The surface of the target that the binder covers is mostly nonpolar, built largely from helices rich in alanine, leucine, isoleucine and methionine, with a few charged and polar residues set among them. The target is a CpXC domain-containing protein from Myxococcota, and the binder is a nanobody, a single antibody domain that makes contact mainly through its three loops, CDR1, CDR2 and CDR3. All the structures and binding outcomes described here come from computational prediction, not from laboratory measurement.

Target sequence: MTITGTVRIPCPHCKQEQESKLVQSINARQNPELKARLLAGDLNMFDCASCGKRTLLLATLLYHDPDREYFCQACPGGEPAMTAGAAAFLAIGAVGTRRLVPSQNALVEKVKLLEAGLDDRVIEVLKVILLAADNEDLNSILLFDQVDRDAGLLRWILLKPDRAVTSPLAAYDKLALTLKPTDDLRIDRAWALEAARAMMTNAN

Starting binder sequence: EVQLVESGGGLVQAGGSLRLSCAASGSNIKTLLMGWYRQAPGKQRVVVASIFIEFIIRYSNSVKGRFTISRDNAKNTVYLQMNSLKPEDTAVYYCWLLDEDFERYWGQGTQVTVSS

Folding the sequences together gives this model.
């Protein structure tokens, strides 16, 4: 079910109050245009009419893809928000794949992976391996960009400074064979570090 | 204690080949991330190649197509086959290992010198 509302907030830059529309949940089957705006970076943006500054609104957003039995909730607000998000999944009887993320930007990446037919568990572990293999800080931000099936590559963007990274799609496929099912809701860097540690520890 | 011992370095003419070996002890390398760095005279240590789970293999752009990293789990040894060597490949080559706590261990290095 898609849910929208209106909020009146001061501009974060110039402090002039302005009404803004807030999308609180998206049903991707019912509202594919909202999914498109989310992926384009146009959803829940505050565009100040006074100073012209553009700011992402920090609010809870539930994403539901019924056709894939997929739920992902952006929970800005730390651990209390994550706890509330987990309780919300139980309250609505959410089935299938369920995810909690700390921000709308993290939600966007999860949706991109879903649309590419990629398992976010494999992607998050592969991020750890790629960072470690290239001697990058394990807290670095490595973002999925696209699958290049013609070249047989996954393409990534490493931030600060921005540079392109590639890895073989075959490496993703092989890693996917080694990961175990999980009921975990938070598939993030911390989860991936523990998953990689388990793989490295369980040699035989 | 994890220990890494490199061997196989030496002097070779441009276009030649060398095979570096890195024998590990104190840890089973089968499921660990391992690789090679090199340090040219007056330059910083840089990544050459890495391997995790036989199939996750990475190379720096400067060595792709010329170098091959591989692993023999029974011998607890990682290799770097270096073909079509160039003078700019001249460096001390260091084997490294990342354990399950993401702690990095280094070998003492082996000198590779490529003459023109």
């Amino acid at each position: 079910m898609t849910i929208t509302g209106t909020v009146r907030i001061p501009c974060p830059h110039c402090k002039q109050e302005q009404e803004s529309k807030l999308v609180q949940s998206i049903n991707a089957r019912q509202n594919p245009e909202l999914k498109a705006r989310l992926l384009a970076g146009d959803l829940n943006m505050f565009d100040c009419a006074s100073c012209g500054k553009r700011t992402l609104l920090l609010a809870t957003l539930l994403y539901h893809d019924p056709d894939r039995e997929y739920f992902c909730q952006a929970c800005p607000g730390g651990e209390p928000a994550m706890t509330a998000g987990a309780a919300a999944f139980l309250a609505i009887g959410a089935v299938g794949t369920r995810r909690l993320v700390p921000s709308q930007n993290a939600l966007v990446e999860k949706v991109k992976l879903l649309e590419a037919g990629l398992d976010d568990r494999v992607i998050e572990v592969l991020k750890v391996i790629l960072l470690a293999a290239d001697n990058e800080d394990l807290n670095s931000i490595l973002l999925f960009d696209q699958v290049d099936r013609d070249a047989g590559l996954l393409r990534w963007i490493l931030l600060k400074p921005d540079r392109a990274v590639t890895s073989p799609l075959a490496a993703y496929d092989k890693l996917a064979l080694t990961l175990k099912p999980t009921d975990d809701l938070r598939i993030d860097r911390a989860w991936a570090l523990e998953a990689a540690r388990a793989m490295m520890t369980n040699a035989n | 204690e994890v220990q890494l011992v490199e061997s196989g370095g030496g002097l070779v003419q441009a276009g030649g080949s060398l095979r570096l070996s890195c024998a590990a002890s104190g840890s089973n390398i089968k499921t660990l991330l391992m690789g090679w760095y090199r340090q040219a005279p007056g330059k910083q240590r840089v990544v050459v190649a890495s391997i995790f789970i036989e199939f996750i293999i990475r190379y720096s752009n400067s060595v792709k197509g010329r170098f091959t990293i591989s692993r023999d789990n029974a011998k607890n040894t990682v290799y770097l086959q270096m073909n079509s060597l160039k003078p700019e490949d001249t460096a001390v080559y260091y084997c490294w290992l990342l354990d399950e706590d993401f702690e990095r261990y280094w070998g003492q290095g082996t000198q590779v010198t490529v003459s023109s």

Numbering runs sequentially along each chain, not by an antibody scheme. In the starting design, CDR1 places Leu33 against the target's Ala132 and Ala133, and Leu32 against its Met200. From CDR2, Phe52 covers the target's Ile129, Met199 and Met200, while Arg58 forms a salt bridge with its Asp134. From CDR3, Phe102 sits among the target's Val128, Leu138, Leu193 and Met200, Asp101 pairs with its Arg197, and Arg104 hydrogen-bonds to its Asn135 and to the backbone of its Ala132. This design is the first incumbent. Each trial applies its substitutions to the incumbent, and they are kept only if the new design ranks better.

Trial 1 combines F52L in CDR2 with E100W in CDR3. Phe52 lies against the target's Ile129, Met199 and Met200; Glu100 touches Met200 and makes a hydrogen bond from its own backbone to the target's Arg197. The pair scores far below the incumbent, which stays in place. The model gives no trustworthy placement for either new side chain, so new contacts cannot be read. A likely factor is the loss of an aromatic ring at 52, though the bulk of Trp100 may matter as much.

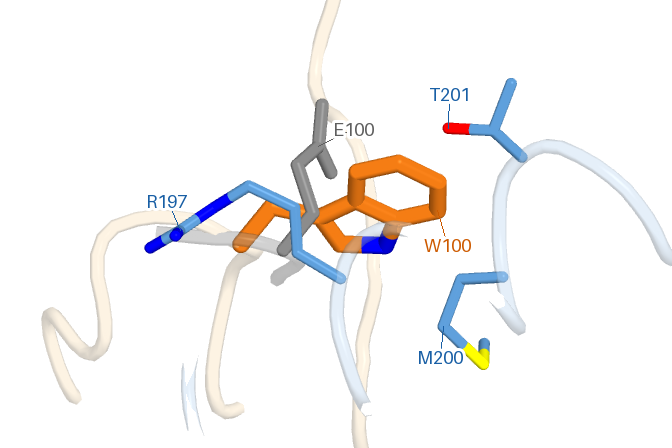
E100W in trial 1, with the old side chain in gray, the new one in orange and the target's Arg197, Met200 and Thr201 in blue. Each close-up shows one of several predicted models, with close polar atoms joined by dashes; the discussion ignores those that don't recur across predictions.

Trial 2 pairs R58D in CDR2 with R104T in CDR3. Arg58 bridges to the target's Asp134, hydrogen-bonds to the backbone of its Thr166 and touches its Leu130. Arg104 hydrogen-bonds to the target's Asn135 and to the backbone of its Ala132. Together the substitutions are predicted to be severely damaging, and the incumbent is unchanged. The binding pose is again unreliable. Asp58 would probably repel the target's Asp134, where Arg58 attracted it.

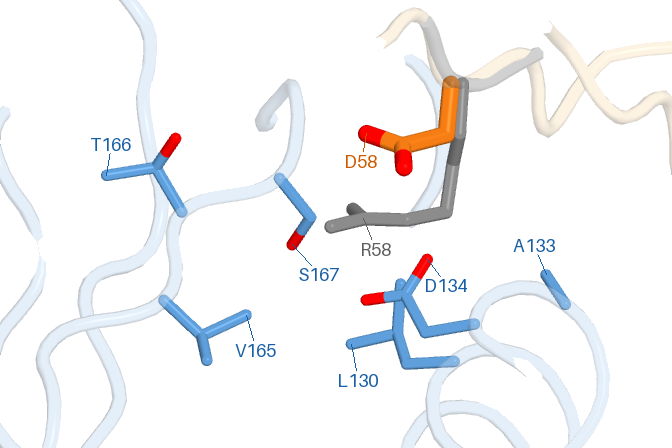
R58D in trial 2, laid onto the earlier design's pose, near the target's Asp134, Thr166 and Leu130.

Trial 3 makes two mild changes in CDR2, F52Y and I56L. Phe52 has the contacts already described, and Ile56 sits against the target's Ala171 and Leu175. The design is predicted to be tolerated, scoring about level with the incumbent, and it is not carried forward. Tyr52 keeps all three of Phe52's contacts, while Leu56 trades Leu175 for Ile129 and stays on Ala171. Similar size and character at both positions probably explain the small effect.

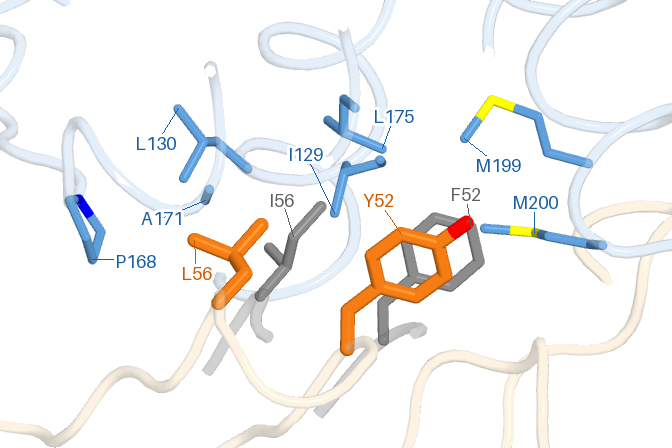
F52Y and I56L in trial 3, with the target's Ile129, Ala171, Leu175, Met199 and Met200 among the residues drawn.

Trial 4 tests R58T together with L98Y in CDR3. Arg58 holds the salt bridge to the target's Asp134, whereas Leu98 only grazes Ala132 and Met200. The prediction puts this design behind the incumbent, which remains. Thr58 keeps just a marginal contact with the target's Pro168. Tyr98 settles on Ala132, but Arg104 loses its hydrogen bond to that residue's backbone. The uncharged Thr58 cannot pair with Asp134, a plausible cause of the decline.

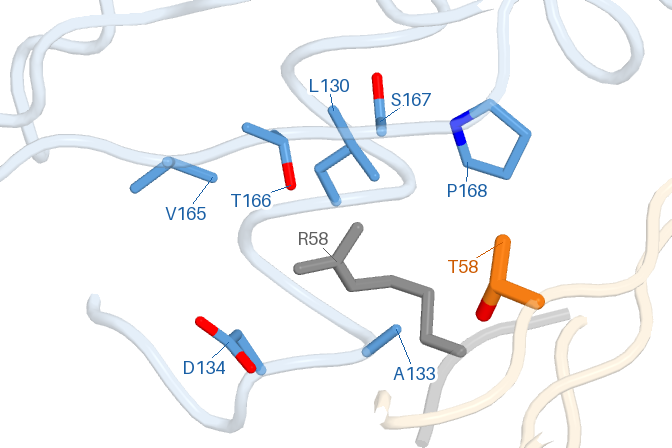
R58T in trial 4, beside the target's Asp134, Thr166 and Pro168.

Trial 5 joins T31I in CDR1 to F55I in CDR2. Thr31 hydrogen-bonds to the backbone of the target's Met200 and touches Met200 and Ala203; Phe55 lies on Lys174. The combination is predicted to diminish binding, so the incumbent holds. Ile31 has only a faint contact with Met200, while Ile55 keeps Lys174 and adds Thr178. Phe52 and Phe102 both lose contact with Met200. Ile31 has no side-chain group for the lost hydrogen bond, which may account for part of the result.

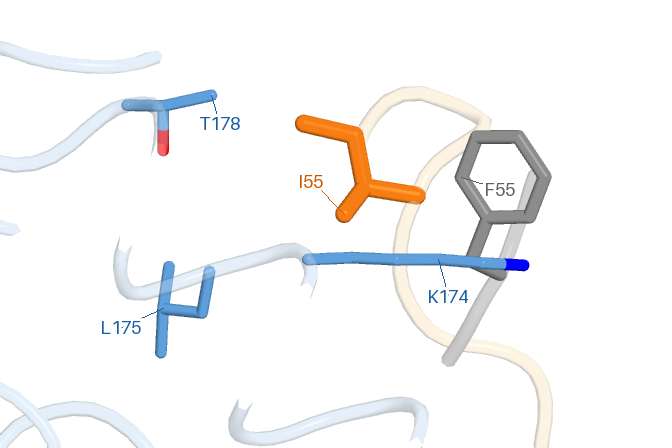
F55I in trial 5, with the target's Lys174, Leu175 and Thr178.

Trial 6 brings L32I in CDR1 and R104D in CDR3. Leu32 touches the target's Met200, and Arg104 makes its hydrogen bonds to Asn135 and the Ala132 backbone. This design is predicted to destabilize the complex relative to the incumbent, which is retained. Ile32 still meets Met200, but Asp104 is left with a slight contact to Asn135, and Thr31 loses its contacts with Met200 and Ala203. The short, negatively charged Asp104 seems a poor replacement for the long, hydrogen-bonding arginine.

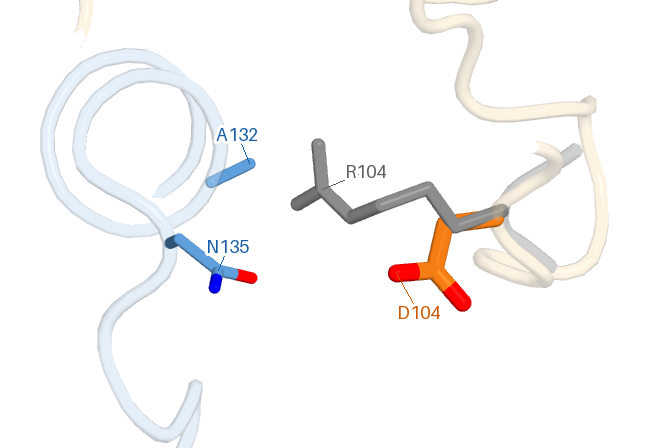
R104D in trial 6, near the target's Ala132 and Asn135.

Trial 7 changes two CDR3 residues, D99Q and F102S. Asp99 has only a slight contact with the target's Met200; Phe102 fills the space among Val128, Leu138, Leu193 and Met200. The result falls far behind in the prediction, and the incumbent stands. No dependable pose is available. Ser102 is small and polar, so it probably cannot fill the nonpolar site that Phe102 occupies.

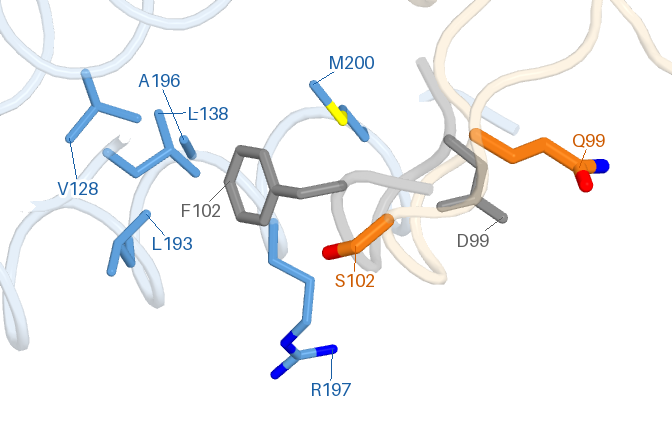
D99Q and F102S in trial 7, with the target's Val128, Leu138, Leu193 and Met200 among the residues drawn.

Trial 8 pairs L33W in CDR1 with F52Y, the latter seen before beside a different partner. Leu33 rests on the target's Ala132 and Ala133, and Phe52 on Ile129, Met199 and Met200. The design scores below the incumbent and is not adopted. Trp33 reaches Val128, Ile129, Ala132, Ala196 and Met200, and Tyr52 gains a hydrogen bond to the Ala133 backbone while losing both methionines. Phe102 also gives up Val128 and Met200. Trp33 may simply be too large here, gaining its contacts at its neighbors' expense.

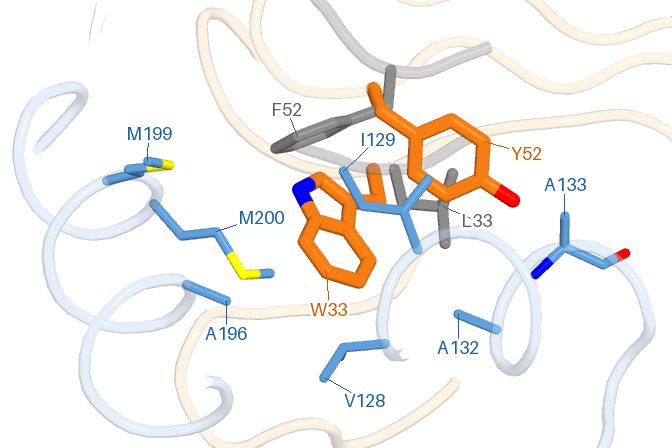
L33W and F52Y in trial 8, with the target's Val128, Ile129, Ala133, Ala196 and Met200 among the residues drawn.

Trial 9 places S50G and F52L together in CDR2. Ser50 makes a slight contact with the target's Ala133, and Phe52 covers Ile129 and the two methionines. Binding is predicted to weaken, leaving the incumbent as it was. Gly50 has no steady target contact, and Leu52 touches Ile129 and Ala133 but neither methionine. Leu33 moves off both alanines and onto Met200. Both new side chains are smaller, which probably leaves the nonpolar surface less well covered.

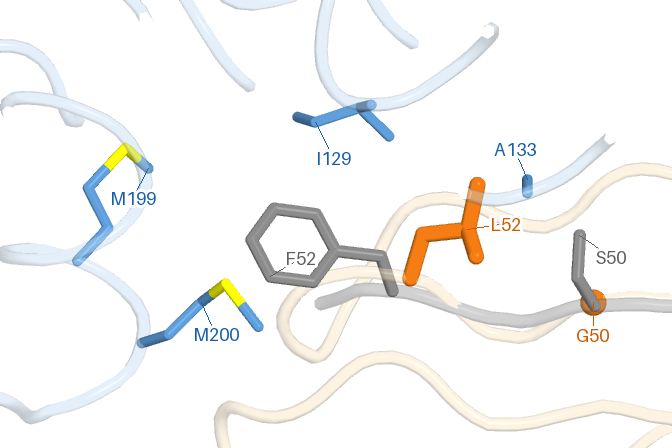
S50G and F52L in trial 9, with the target's Ile129, Ala133, Met199 and Met200.

Trial 10 joins L33T to F52M. The old residues are again Leu33 on the target's Ala132 and Ala133, and Phe52 on Ile129, Met199 and Met200. The substitutions are predicted to be strongly damaging, and the incumbent survives. Thr33 has only a weak contact with Ala133, while Met52 touches Ile129 and Ala133. New contacts from Ile53 and Leu98 do not make up for this. Thr33 is smaller and more polar than leucine, a likely drawback beside the alanines.

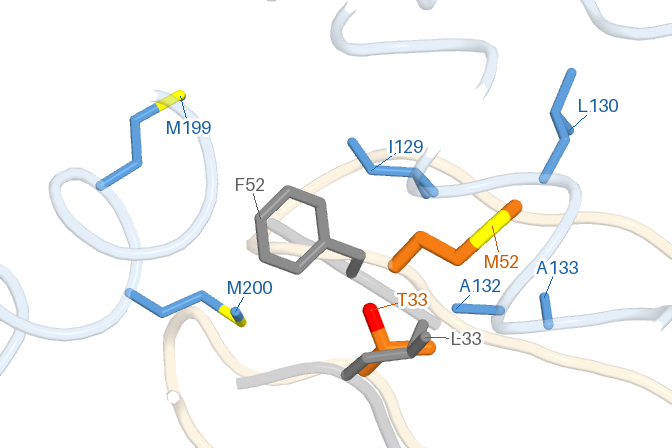
L33T and F52M in trial 10, with the target's Ile129, Ala132, Ala133, Met199 and Met200 among the residues drawn.

Trial 11 combines L32F in CDR1 with D101I in CDR3. Leu32 touches the target's Met200; Asp101 forms a salt bridge with Arg197. The pair comes out behind the incumbent in the prediction and is dropped. Phe32 spreads over Ile129, Ala196 and Met200, but Ile101 only skims Arg197, and Thr31 loses its contacts with Met200 and Ala203. The extra nonpolar contact apparently does not repay the lost charge pairing.

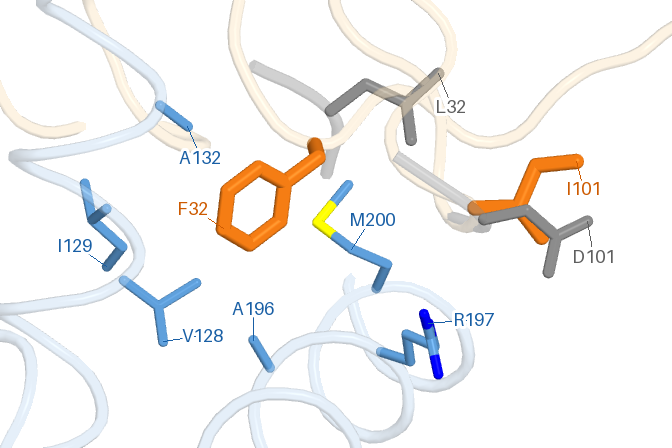
L32F and D101I in trial 11, with the target's Ile129, Ala196, Arg197 and Met200 among the residues drawn.

Trial 12 applies L33T and R104K. Leu33 sits on the target's two alanines, and Arg104 hydrogen-bonds to Asn135 and the Ala132 backbone. The design scores far below the incumbent, which is kept. Its pose is too uncertain to interpret. Lys104 preserves the positive charge but has fewer hydrogen-bonding groups than arginine, and Thr33 is again a smaller, more polar side chain; either could contribute.

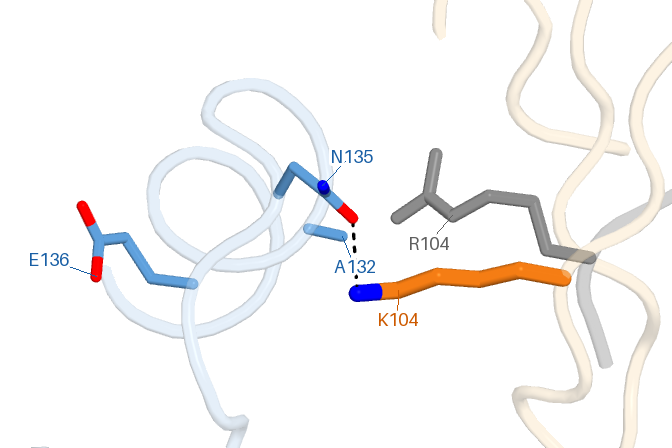
R104K in trial 12, near the target's Ala132, Asn135 and Glu136.

Trial 13 tests L33I with F102V. Leu33 contacts the target's Ala132 and Ala133, and Phe102 sits among Val128, Leu138, Leu193 and Met200. A large loss of binding is predicted, and the incumbent does not change. The model does not settle on a reliable arrangement. Val102 is nonpolar but much smaller than phenylalanine and lacks its ring, so it probably fills the site poorly.

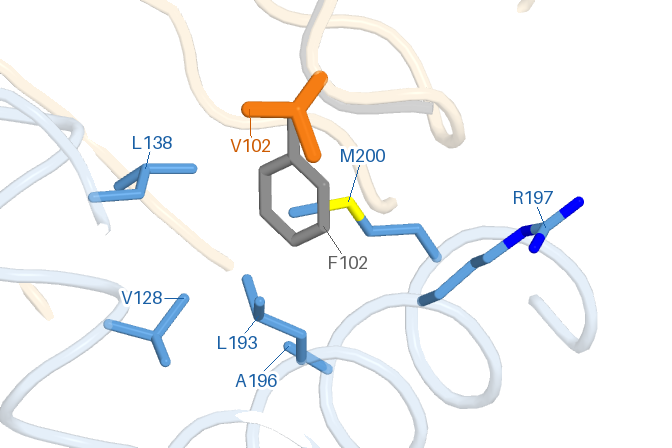
F102V in trial 13, with the target's Val128, Leu138, Leu193 and Met200 among the residues drawn.

Trial 14 pairs F55K in CDR2 with W96F in CDR3. Phe55 lies on the target's Lys174, and Trp96 lightly touches Ala132 and Ala133. The complex is predicted to be strongly destabilized, so the incumbent continues. Lys55 contacts Thr178 instead, Phe96 has slight contacts with Ala132 and Asn135, and Phe102 loses Val128 and Met200. Repulsion between Lys55 and the target's Lys174 may play a part.

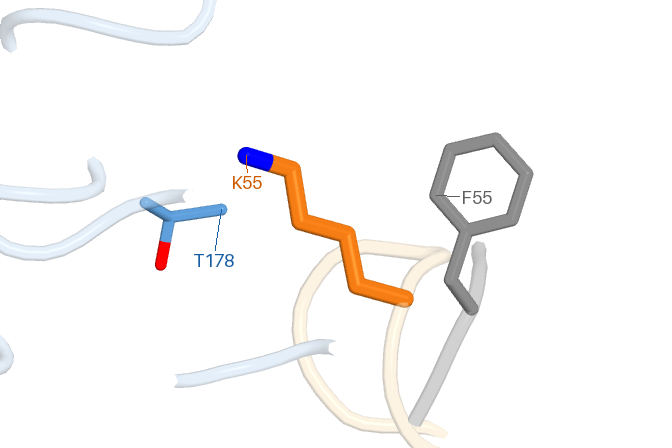
F55K in trial 14, with the old binder laid onto the new pose and the target's Thr178 drawn.

Trial 15 combines L33I with D99E. Leu33 rests on the target's Ala132 and Ala133, while Asp99 only brushes Met200. This design scores below the incumbent and is set aside. Ile33 contacts Ile129 and Ala133, and Glu99 is as marginal as Asp99 was. Leu98 and Phe102 each gain Ala132, yet Asp101 loses its salt bridge with Arg197, which is a reasonable explanation for the decline.

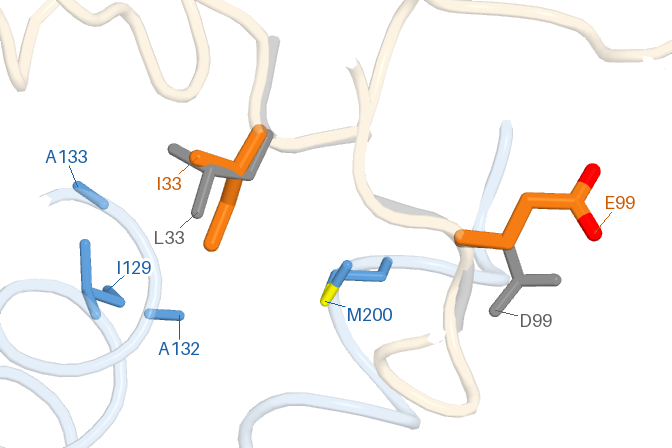
L33I and D99E in trial 15, with the target's Ile129, Ala132, Ala133 and Met200.

Trial 16 applies L33M in CDR1 and S50V in CDR2. Leu33 contacts the target's Ala132 and Ala133, and Ser50 makes a slight contact with Ala133. The pair is predicted to be advantageous, scoring above the incumbent, and becomes the new incumbent. Met33 keeps both alanines and adds Ile129, while Val50 makes a firmer contact with Ala133. Ile56 loses Ala171. The added nonpolar contact probably helps, though the two contributions cannot be separated.

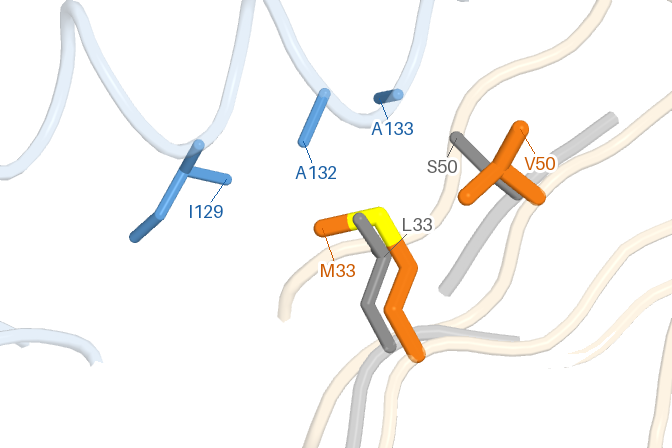
L33M and S50V in trial 16, with the target's Ile129, Ala132 and Ala133.

Trial 17 starts from that design, with Met33 and Val50 in place, and adds F55I and F102Y. Phe55 now touches the target's Lys174 and Leu175; Phe102 still sits among Val128, Leu138, Leu193 and Met200. The new design comes out ahead in the prediction and replaces the incumbent. Ile55 adds Ala171, and Tyr102 keeps all four of Phe102's contacts while gaining a hydrogen bond to the Leu193 backbone. Framework Tyr37 also gains hydrogen bonds to the backbones of Ala133 and Asp134. Tyr102 plausibly helps by retaining the ring and adding a polar group, but F55I may contribute too.

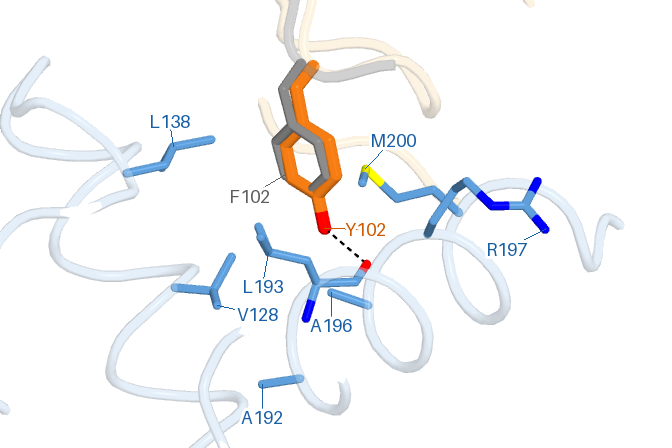
F102Y in trial 17, with the target's Val128, Leu138, Leu193 and Met200 among the residues drawn.

The best design overall is the one from trial 17. It differs from the starting binder by L33M, S50V, F55I and F102Y, and is predicted to bind better than that binder.

Best binder sequence: EVQLVESGGGLVQAGGSLRLSCAASGSNIKTLMMGWYRQAPGKQRVVVAVIFIEIIIRYSNSVKGRFTISRDNAKNTVYLQMNSLKPEDTAVYYCWLLDEDYERYWGQGTQVTVSS

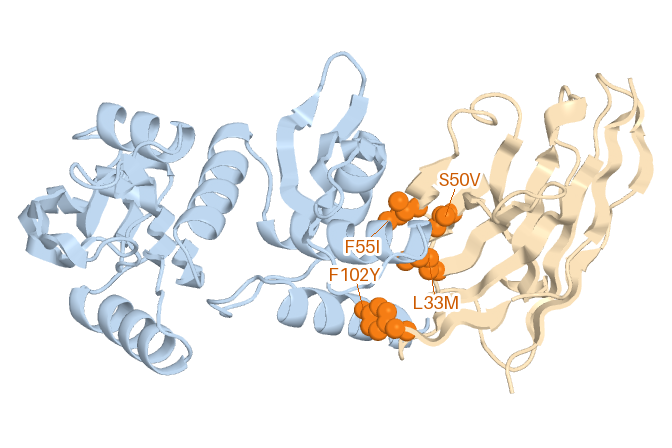
The whole complex of the best design, with the target in pale blue, the binder in pale orange and the side chains that differ from the start as orange spheres.

What this target wants from a binder can be stated only as what the predictions favor, and every trial changes two residues at once, so no single substitution is proven responsible. The clearest pattern is at binder position 102, where an aromatic side chain suits the nonpolar site formed by the target's Val128, Leu138, Leu193 and Met200. Tyrosine appears in the best design, while designs with serine or valine there fall far behind.

Position 33, facing the target's Ala132 and Ala133, appears to favor a nonpolar side chain of moderate size. Methionine is in the best design; those with threonine, isoleucine or tryptophan all rank lower. At position 50, valine is favored beside Ala133, and the one design with glycine does worse. Position 52 seems best kept aromatic: tyrosine is tolerated in one pairing but not in another, and both leucine designs and the methionine design fall behind.

Polar anchors also matter. Arginine at 58 answers the target's Asp134, and arginine at 104 serves Asn135 and the Ala132 backbone; every design that replaces either one ranks lower. Asp101 is worth keeping opposite the target's Arg197, as is Thr31 for its hydrogen bond to the Met200 backbone, though each rests on a single paired trial. At position 55, isoleucine suits the surface around Ala171, Lys174 and Leu175 in the best design but also occurs in a losing pair, so its value is less certain. The predictions advise against lysine there, against small or polar residues at 102, and against giving up the charged contacts for more nonpolar surface.